User: The target is the HTH-type transcriptional regulator NsrR: MHLTSYTDYALRTLIYLGTQKNDNTLARIKEISEIYKVSTNHMSKVVYELGQIGLISTVRGKNGGIKLAKDPADINIGAVVRKTENLHIVECFDKENNMCIISPACNLKFTLNKALQAYLSVLDQYTLADVISNSDELLDIFRSHDRQV

The starting antibody Fv, numbered sequentially along each chain: VH: DVQLQESGPSLVKPSQTLSLTCSVTGDSVSNNFWSWIRKFPGNRLEYMGYVHPDGRTYYNPSLKSRISITRDTSKNQYYLDLNSVTTEDTATYYCANRALDYWGQGTLVTVSA VL: DIVLTQSPATLSVTPGNSVSLSCRASQSSSENLHWYQQKSHESPRLLIKYVDVLESGIPSRFSGSGSGTDFTLSINSVETEDFGMYFCQQTRKNLYTFGGGTKLEIK

Here is the predicted structure of the unmutated complex.
């Protein structure tokens, strides 16, 4: 099972920003793009969407950049995935009689929805703070990639 | 299918330590966040704290000096110890996961002389 | 600390009618606001998480809304099984606090 590219880099961006311990330190899109080896255009779209859903804020100006808009402990991983993924697979199984017409496919879709809900239930136990609890190790990894690349 | 079951005394004397056990089935106690919640007479709920999968704990500041949450992975159980209880600690105690989508049945603990 | 104030304390309703329950936070909750039901002699049951996400297995007549400091639980066409206590909860910064509850009772 694969997350969309958007969700994957959204979570990675949040992890990177969450490891920045100095509130006065802002990250730049180019910096994050270089660490994760993704185009600046792609990362710009990810950052824009994260701003739209209220998870990051932008500081304008010469020394501007981006930072988390919420405390890492206030960012639930399940909630992020619900906002960044299209999870409407089950809307097709609303009260429509069409579900009865394609009974075998409907049963599989219902089973997959149950699996999706279990997956999201596990993610609901975790905040960004929990995911970055090894922030010193993550920072070392980010710093080594920044120097070599 | 995760199931949680509280066990322990139903009566505790003031100044003693209230000790409760939560038995976990359907999950490993080391794989999740496990919490204690209590409901006072009059329907007021209080979140008491949790233990992280890595063993670290979070406690409600109002209970910080009195509370301990521990676990035993070999028994697949986690525990509540609440020190120096008073009659104001009379409540129904629940074990649950952190997101509170799985709850035990609850156990009433009365603190009285 | 974020104080949650629920109103009304008691709400009497005839089955079939719709109701709304209010939860006010002393500070912005950052969408970390959840709703629970507790019937007599039962454990609390999660209904809605993160303002408006319906928990799996909860009937669609339940819905949540709100932002900032003002949040609402709505029950469309109340059924007899819905009577009991309703609590809001916030989980901002691991400071988990509950509202005082609203009792939903038959009129």
């Amino acid at each position: 099972m694969h997350l969309t590219s958007y969700t994957d880099y959204a979570l990675r961006t949040l992890i990177y920003l969450g490891t920045q311990k100095n509130d006065n330190t802002l990250a730049r899109i180019k910096e994050i793009s270089e660490i994760y080896k993704v185009s600046t255009n792609h990362m710009s779209k990810v950052v824009y969407e994260l701003g739209q859903i209220g998870l990051i804020s932008t500081v304008r100006g010469k020394n501007g950049g981006i930072k988390l808009a919420k405390d890492p402990a206030d960012i639930n991983i399940g909630a992020v995935v619900r906002k960044t993924e299209n999870l409407h697979i089950v809307e097709c199984f609303d009260k429509e009689n069409n579900m009865c017409i394609i009974s075998p496919a409907c049963n599989l879709k219902f089973t997959l929805n149950k699996a999706l809900q279990a997956y999201l239930s596990v993610l609901d136990q975790y905040t960004l703070a929990d995911v970055i609890s090894n922030s010193d190790e993550l920072l070392d990894i980010f710093r080594s990639h920044d120097r070599q690349v | 299918d995760v199931q949680l079951q509280e066990s322990g005394p139903s009566l505790v004397k003031p100044s003693q330590t209230l000790s409760l056990t939560c038995s976990v089935t359907g999950d490993s106690v080391s794989n999740n966040f496990w919490s204690w919640i209590r409901k006072f007479p009059g329907n007021r709920l209080e979140y008491m704290g949790y233990v992280h999968p890595d063993g670290r704990t979070y406690y409600n500041p109002s209970l910080k000096s009195r509370i301990s949450i521990t676990r035993d992975t070999s028994k697949n159980q986690y525990y509540l110890d609440l020190n120096s209880v008073t009659t104001e600690d009379t409540a129904t105690y629940y074990c649950a996961n952190r997101a509170l989508d799985y709850w035990g049945q609850g156990t009433l603990v009365t603190v009285s002389a | 600390d974020i104080v949650l104030t629920q109103s009304p304390a008691t709400l009497s309703v005839t089955p079939g009618n719709s109701v709304s329950l209010s939860c006010r936070a002393s500070q912005s909750s950052s969408e970390n606001l959840h709703w629970y039901q507790q019937k007599s002699h039962e454990s609390p049951r999660l209904l809605i998480k993160y303002v408006d996400v319906l928990e799996s297995g909860i009937p669609s007549r339940f819905s949540g809304s709100g932002s900032g400091t003002d949040f609402t639980l709505s029950i469309n066409s109340v059924e007899t099984e819905d009577f009991g206590m309703y609590f809001c909860q916030q989980t901002r910064k691991n400071l988990y606090t509950f509202g005082g509850g609203t009792k939903l009772e038959i009129k």

Reply: All structures and outcomes here are computed predictions, not measurements.

User: Up, down or flat: how does heavy-chain p.Phe33Pro/p.Arg56Ser affect binding?

Reply: Phe33 rests against target Gln125, Tyr126 and Asp130, while Arg56 grazes target Ser133. Predicted binding goes down, so the start remains the reference. No reliable pose emerges; losing the aromatic ring may contribute.

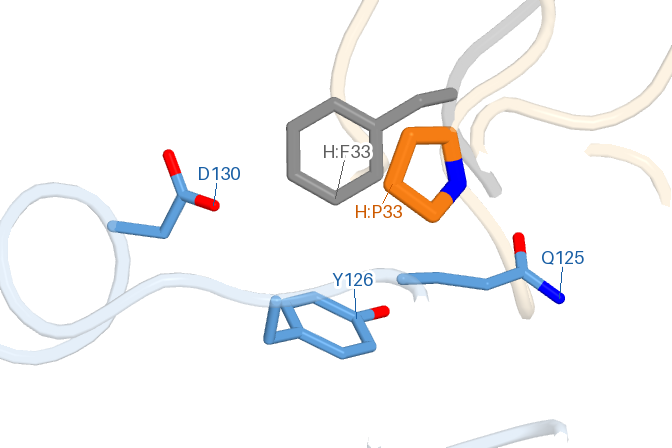
Heavy-chain p.Phe33Pro, old side chain gray and new orange, with target Gln125, Tyr126 and Asp130 in blue. These views use one predicted model apiece and draw its polar contacts as dashes; the description keeps to bonds found in a majority of the models.

User: Which way does affinity move with heavy-chain p.Arg98Lys and light-chain p.Tyr50Trp?

Reply: Arg98 hydrogen-bonds to target Gln125 and salt-bridges target Asp130; Tyr50 hydrogen-bonds to target Asn76 and touches target Ala79. Predicted affinity moves upward, and this variant becomes the reference. Lys98 preserves arginine's contacts. Trp50 loses the hydrogen bond but reaches target Asp124, so its broader ring may cover this surface better, though neither edit is isolated.

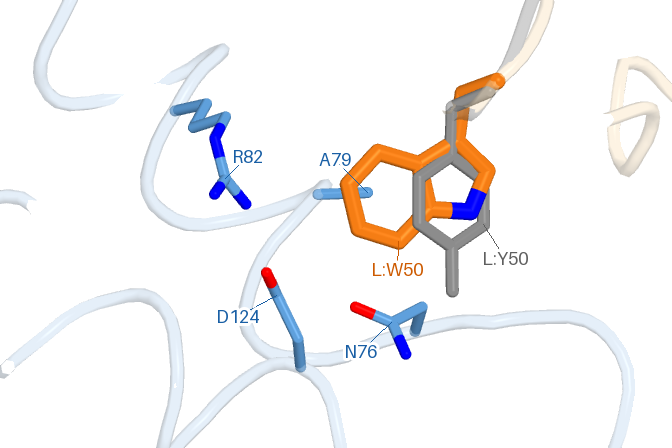
Light-chain p.Tyr50Trp with target Asn76, Ala79, Arg82 and Asp124.

User: What happens with heavy-chain p.Arg56Leu and light-chain p.Asn32His/p.Lys49Tyr?

Reply: Arg56 hydrogen-bonds to target Ser133, and Asn32 to target Asp74's backbone; Lys49 salt-bridges target Asp124. Predicted affinity falls sharply. Placement is uncertain, but disrupting these polar links could explain the drop.

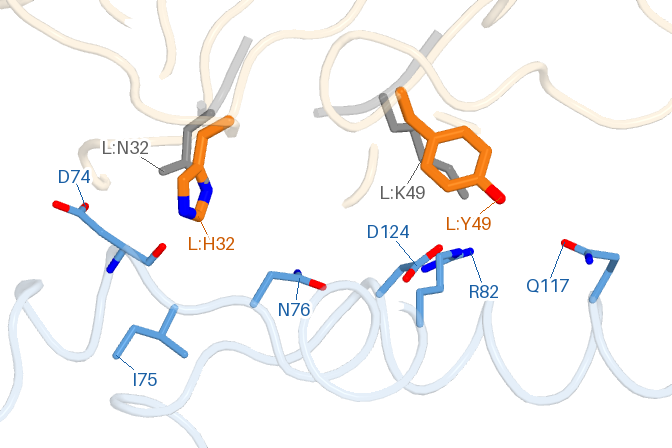
Light-chain p.Asn32His/p.Lys49Tyr overlaid on the reference pose, near target Asp74, Arg82 and Asp124.

User: Does heavy-chain p.Tyr50Trp with light-chain p.Asn32Arg do anything?

Reply: Heavy-chain Tyr50 has no lasting target contact; Asn32 bonds to target Asp74's backbone. The pair greatly weakens predicted binding, leaving no dependable pose. Arginine may be too long to replace asparagine there.

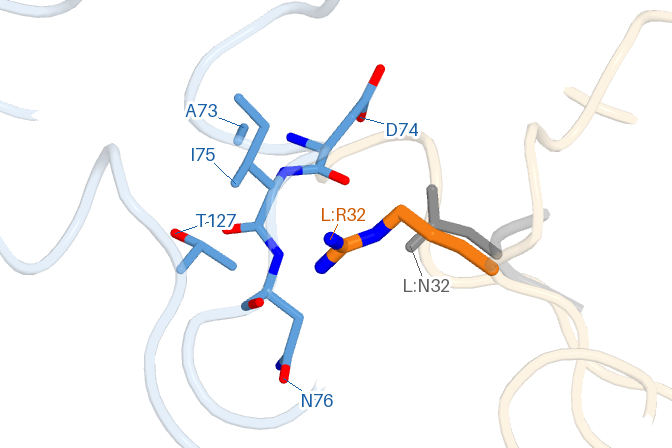
Light-chain p.Asn32Arg overlaid on the reference pose, near target Asp74 and Asn76.

User: Up, down or flat for heavy-chain p.Phe33Tyr/p.Asp101Tyr with light-chain p.Ser56Val?

Reply: Phe33 lies against target Tyr126, Asp101 hydrogen-bonds to target Ser121 and Gln125, and Ser56 brushes target Gln117. Predicted binding goes far down. The pose is unresolved, though the larger tyrosines might crowd target Gln125.

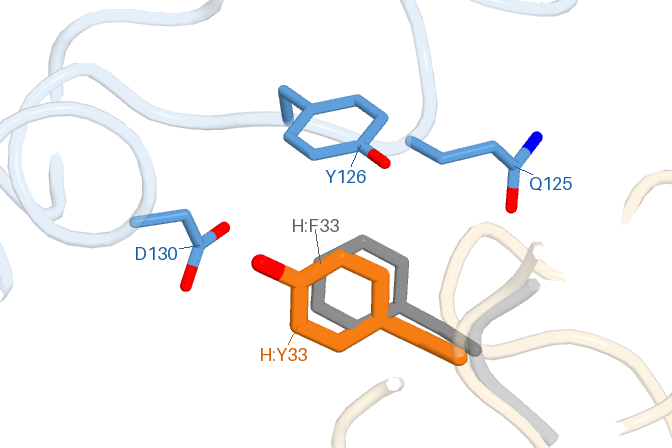
Heavy-chain p.Phe33Tyr overlaid on the reference pose, near target Gln125, Tyr126 and Asp130.

User: Which direction for heavy-chain p.Pro53Gln with light-chain p.Lys93His/p.Asn94Ser?

Reply: Pro53 skims target Tyr126, and Asn94 target Ala73; Lys93 leans on target Asp71 and bonds through its backbone to target Asp74. Predicted affinity moves steeply downward. No clear pose forms; removing a positive charge beside these aspartates may hurt.

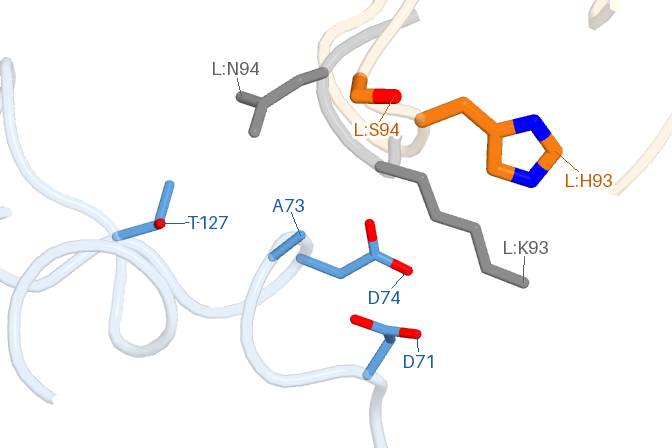
Light-chain p.Lys93His/p.Asn94Ser overlaid on the reference pose, near target Asp71, Ala73 and Asp74.

User: What happens with heavy-chain p.Asp101Asn and light-chain p.Trp50Tyr?

Reply: Asp101 bonds to target Ser121 and Gln125; Trp50 covers target Asn76, Ala79 and Asp124. Predicted affinity falls. Asn101 keeps only the Ser121 bond, and Tyr50 touches only Asn76, hydrogen-bonding to it. That bond apparently cannot offset the losses.

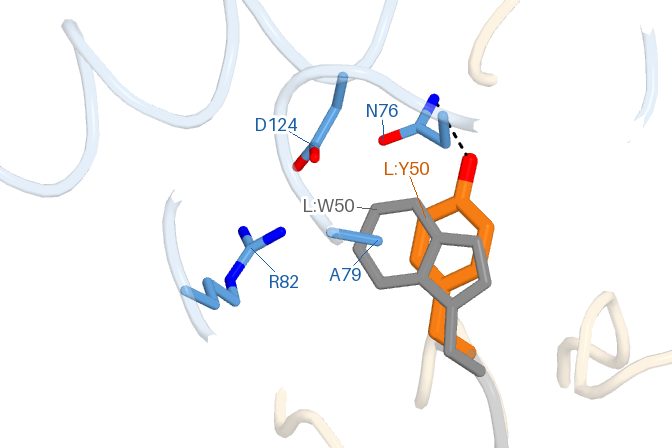
Light-chain p.Trp50Tyr with target Asn76, Ala79, Arg82 and Asp124.

User: Does heavy-chain p.Phe33Tyr/p.Pro53Leu with light-chain p.Val53Tyr change anything?

Reply: Phe33 sits against target Tyr126, which Pro53 grazes; Val53 just reaches target Arg82. The edits greatly weaken predicted binding. Without a trustworthy pose, crowding by the bulkier side chains is only a guess.

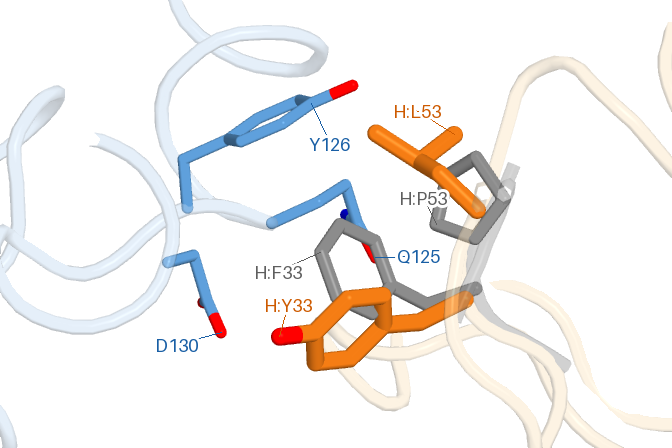
Heavy-chain p.Phe33Tyr/p.Pro53Leu overlaid on the reference pose, near target Gln125, Tyr126 and Asp130.

User: Up, down or flat for heavy-chain p.Tyr58Phe with light-chain p.Ser30Thr?

Reply: Tyr58 makes no persistent contact, and Ser30 brushes target Lys70. Predicted binding is about flat, so the reference stays. Phe58 remains unengaged, while Thr30's backbone bonds to Lys70, apparently adding little.

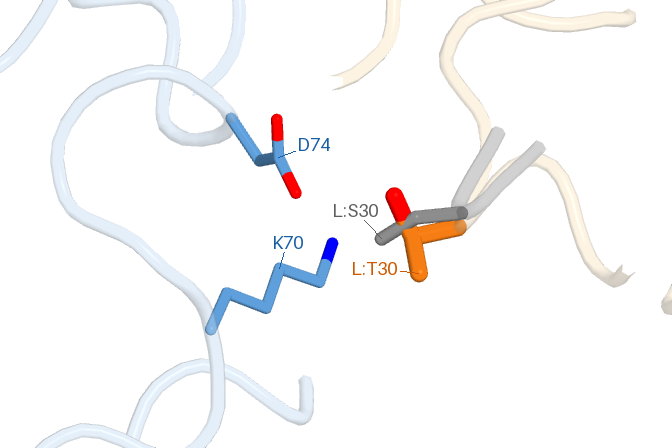
Light-chain p.Ser30Thr with target Lys70 and Asp74.

User: Which way with heavy-chain p.His52Lys/p.Tyr102Asn and light-chain p.Thr91Val?

Reply: His52 grazes target Asp130; the others lack stable target contacts. Predicted affinity moves upward, making this the reference. Lys52 and Asn102 hold no contact, and Val91 skims target Asp74. Light-chain Ser30 gains a backbone bond to target Lys70, but light-chain Arg92 loses its Asp74 salt bridge, and heavy-chain Asp101 leaves target Ser121 and nears the like-charged target Asp124. These contacts do not explain the gain.

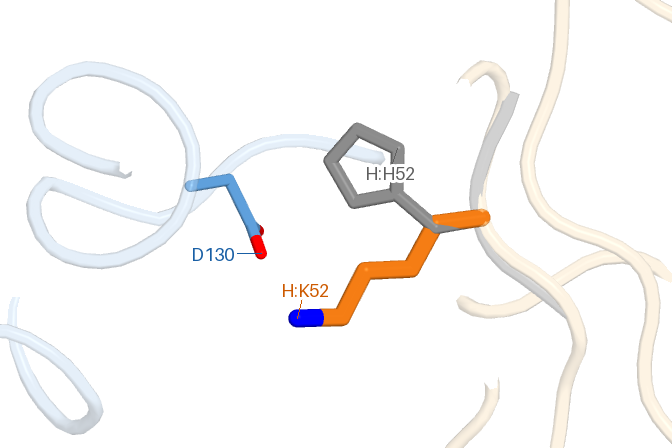
Heavy-chain p.His52Lys with target Asp130.

User: What happens with light-chain p.Trp50Tyr/p.Arg92Tyr/p.Lys93Gly?

Reply: Trp50 spans target Asn76, Ala79, Arg82 and Asp124; Arg92 grazes target Asp74; Lys93 meets target Asp71 and Asp74. Predicted affinity falls. Tyr50 keeps the packing and adds hydrogen bonds, and Tyr92 still grazes Asp74. However, Gly93 loses Asp71 and light-chain Ser30 releases target Lys70, suggesting a looser hold on that target loop.

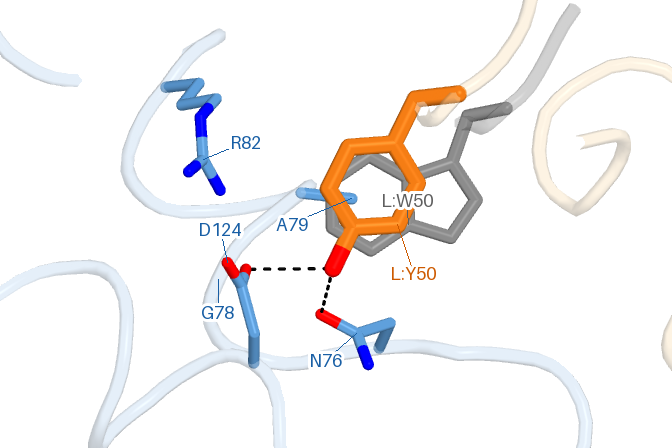
Light-chain p.Trp50Tyr with target Asn76, Ala79, Arg82 and Asp124.

User: Does heavy-chain p.Phe33Leu/p.Lys98Glu/p.Asp101Glu do anything?

Reply: Each original residue contacts target Gln125, and Lys98 salt-bridges target Asp130. The edits greatly weaken predicted binding, with no credible pose. Glu98 would plausibly repel Asp130, though the other edits may contribute.

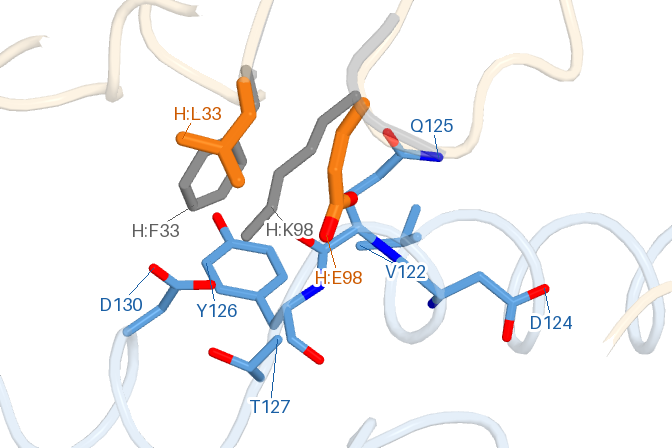
Heavy-chain p.Phe33Leu/p.Lys98Glu overlaid on the reference pose, near target Gln125, Tyr126 and Asp130.

User: Up, down or flat for heavy-chain p.Asn32Val/p.Asp101Tyr with light-chain p.Lys49Tyr?

Reply: Heavy-chain Asn32 brushes target Gln125, to which Asp101 bonds; Lys49 pairs with target Asp124 near target Arg82. Predicted binding goes far down. Val32 is unengaged, Tyr101 bonds to Asp124, and Tyr49 touches Arg82 and bonds to target Gln117. These gains probably cannot replace the salt bridge, the Gln125 bond and light-chain Asn32's lost bond to target Asp74.

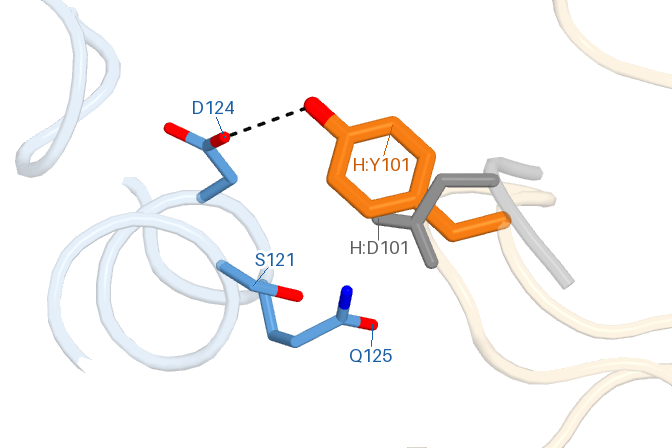
Heavy-chain p.Asp101Tyr with target Ser121, Asp124 and Gln125.

User: Which direction for heavy-chain p.Lys98His with light-chain p.Lys93Arg?

Reply: Lys98 holds target Gln125 and Asp130; Lys93 meets target Asp71 and Asp74. Predicted affinity moves sharply downward. The pose is uncertain, but histidine, shorter and mostly neutral, likely cannot maintain the Asp130 salt bridge.

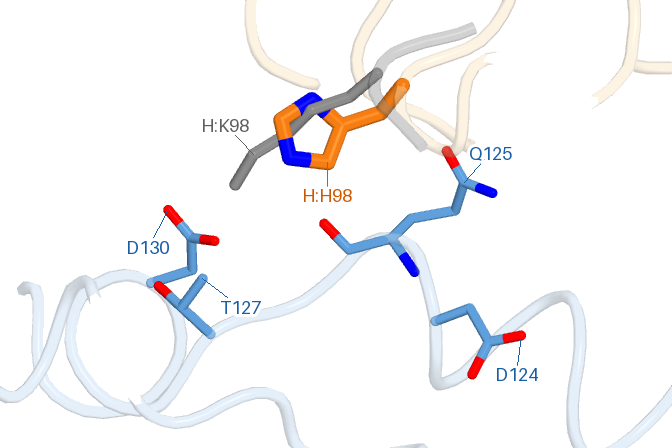
Heavy-chain p.Lys98His overlaid on the reference pose, near target Gln125 and Asp130.

User: Which design is best overall?

Reply: It carries heavy-chain p.His52Lys/p.Arg98Lys/p.Tyr102Asn and light-chain p.Tyr50Trp/p.Thr91Val. Predicted binding is far better than the start's, with moderate confidence in the interface.

Its sequence: VH: DVQLQESGPSLVKPSQTLSLTCSVTGDSVSNNFWSWIRKFPGNRLEYMGYVKPDGRTYYNPSLKSRISITRDTSKNQYYLDLNSVTTEDTATYYCANKALDNWGQGTLVTVSA VL: DIVLTQSPATLSVTPGNSVSLSCRASQSSSENLHWYQQKSHESPRLLIKWVDVLESGIPSRFSGSGSGTDFTLSINSVETEDFGMYFCQQVRKNLYTFGGGTKLEIK

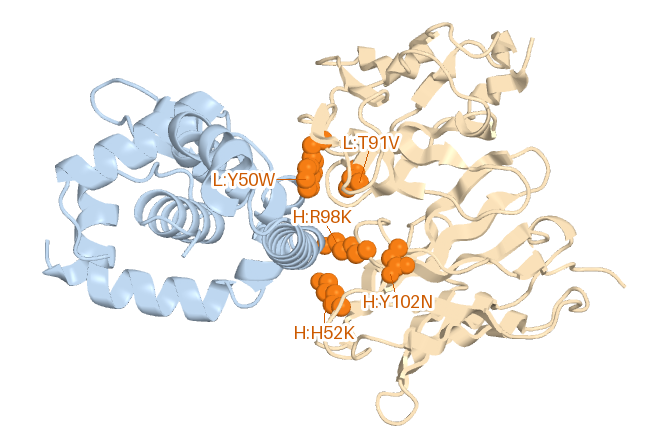
The final complex, target pale blue and binder pale orange, with changed side chains as orange spheres.

User: What does this target want from a binder?

Reply: On the heavy chain, the predictions favor Phe33 against target Gln125 and Tyr126, a long positive side chain at 98 for target Asp130, and compact Asp101 bonding to Gln125. On the light chain, they favor Asn32 at target Asp74's backbone, Lys49 paired with target Asp124, broad Trp50 over target Asn76 and Ala79, and Lys93 beside target Asp71. They disfavor removing those positive charges or adding bulk at heavy-chain 33 and 101 or light-chain 32. Every variant combines edits, so each preference remains an inference.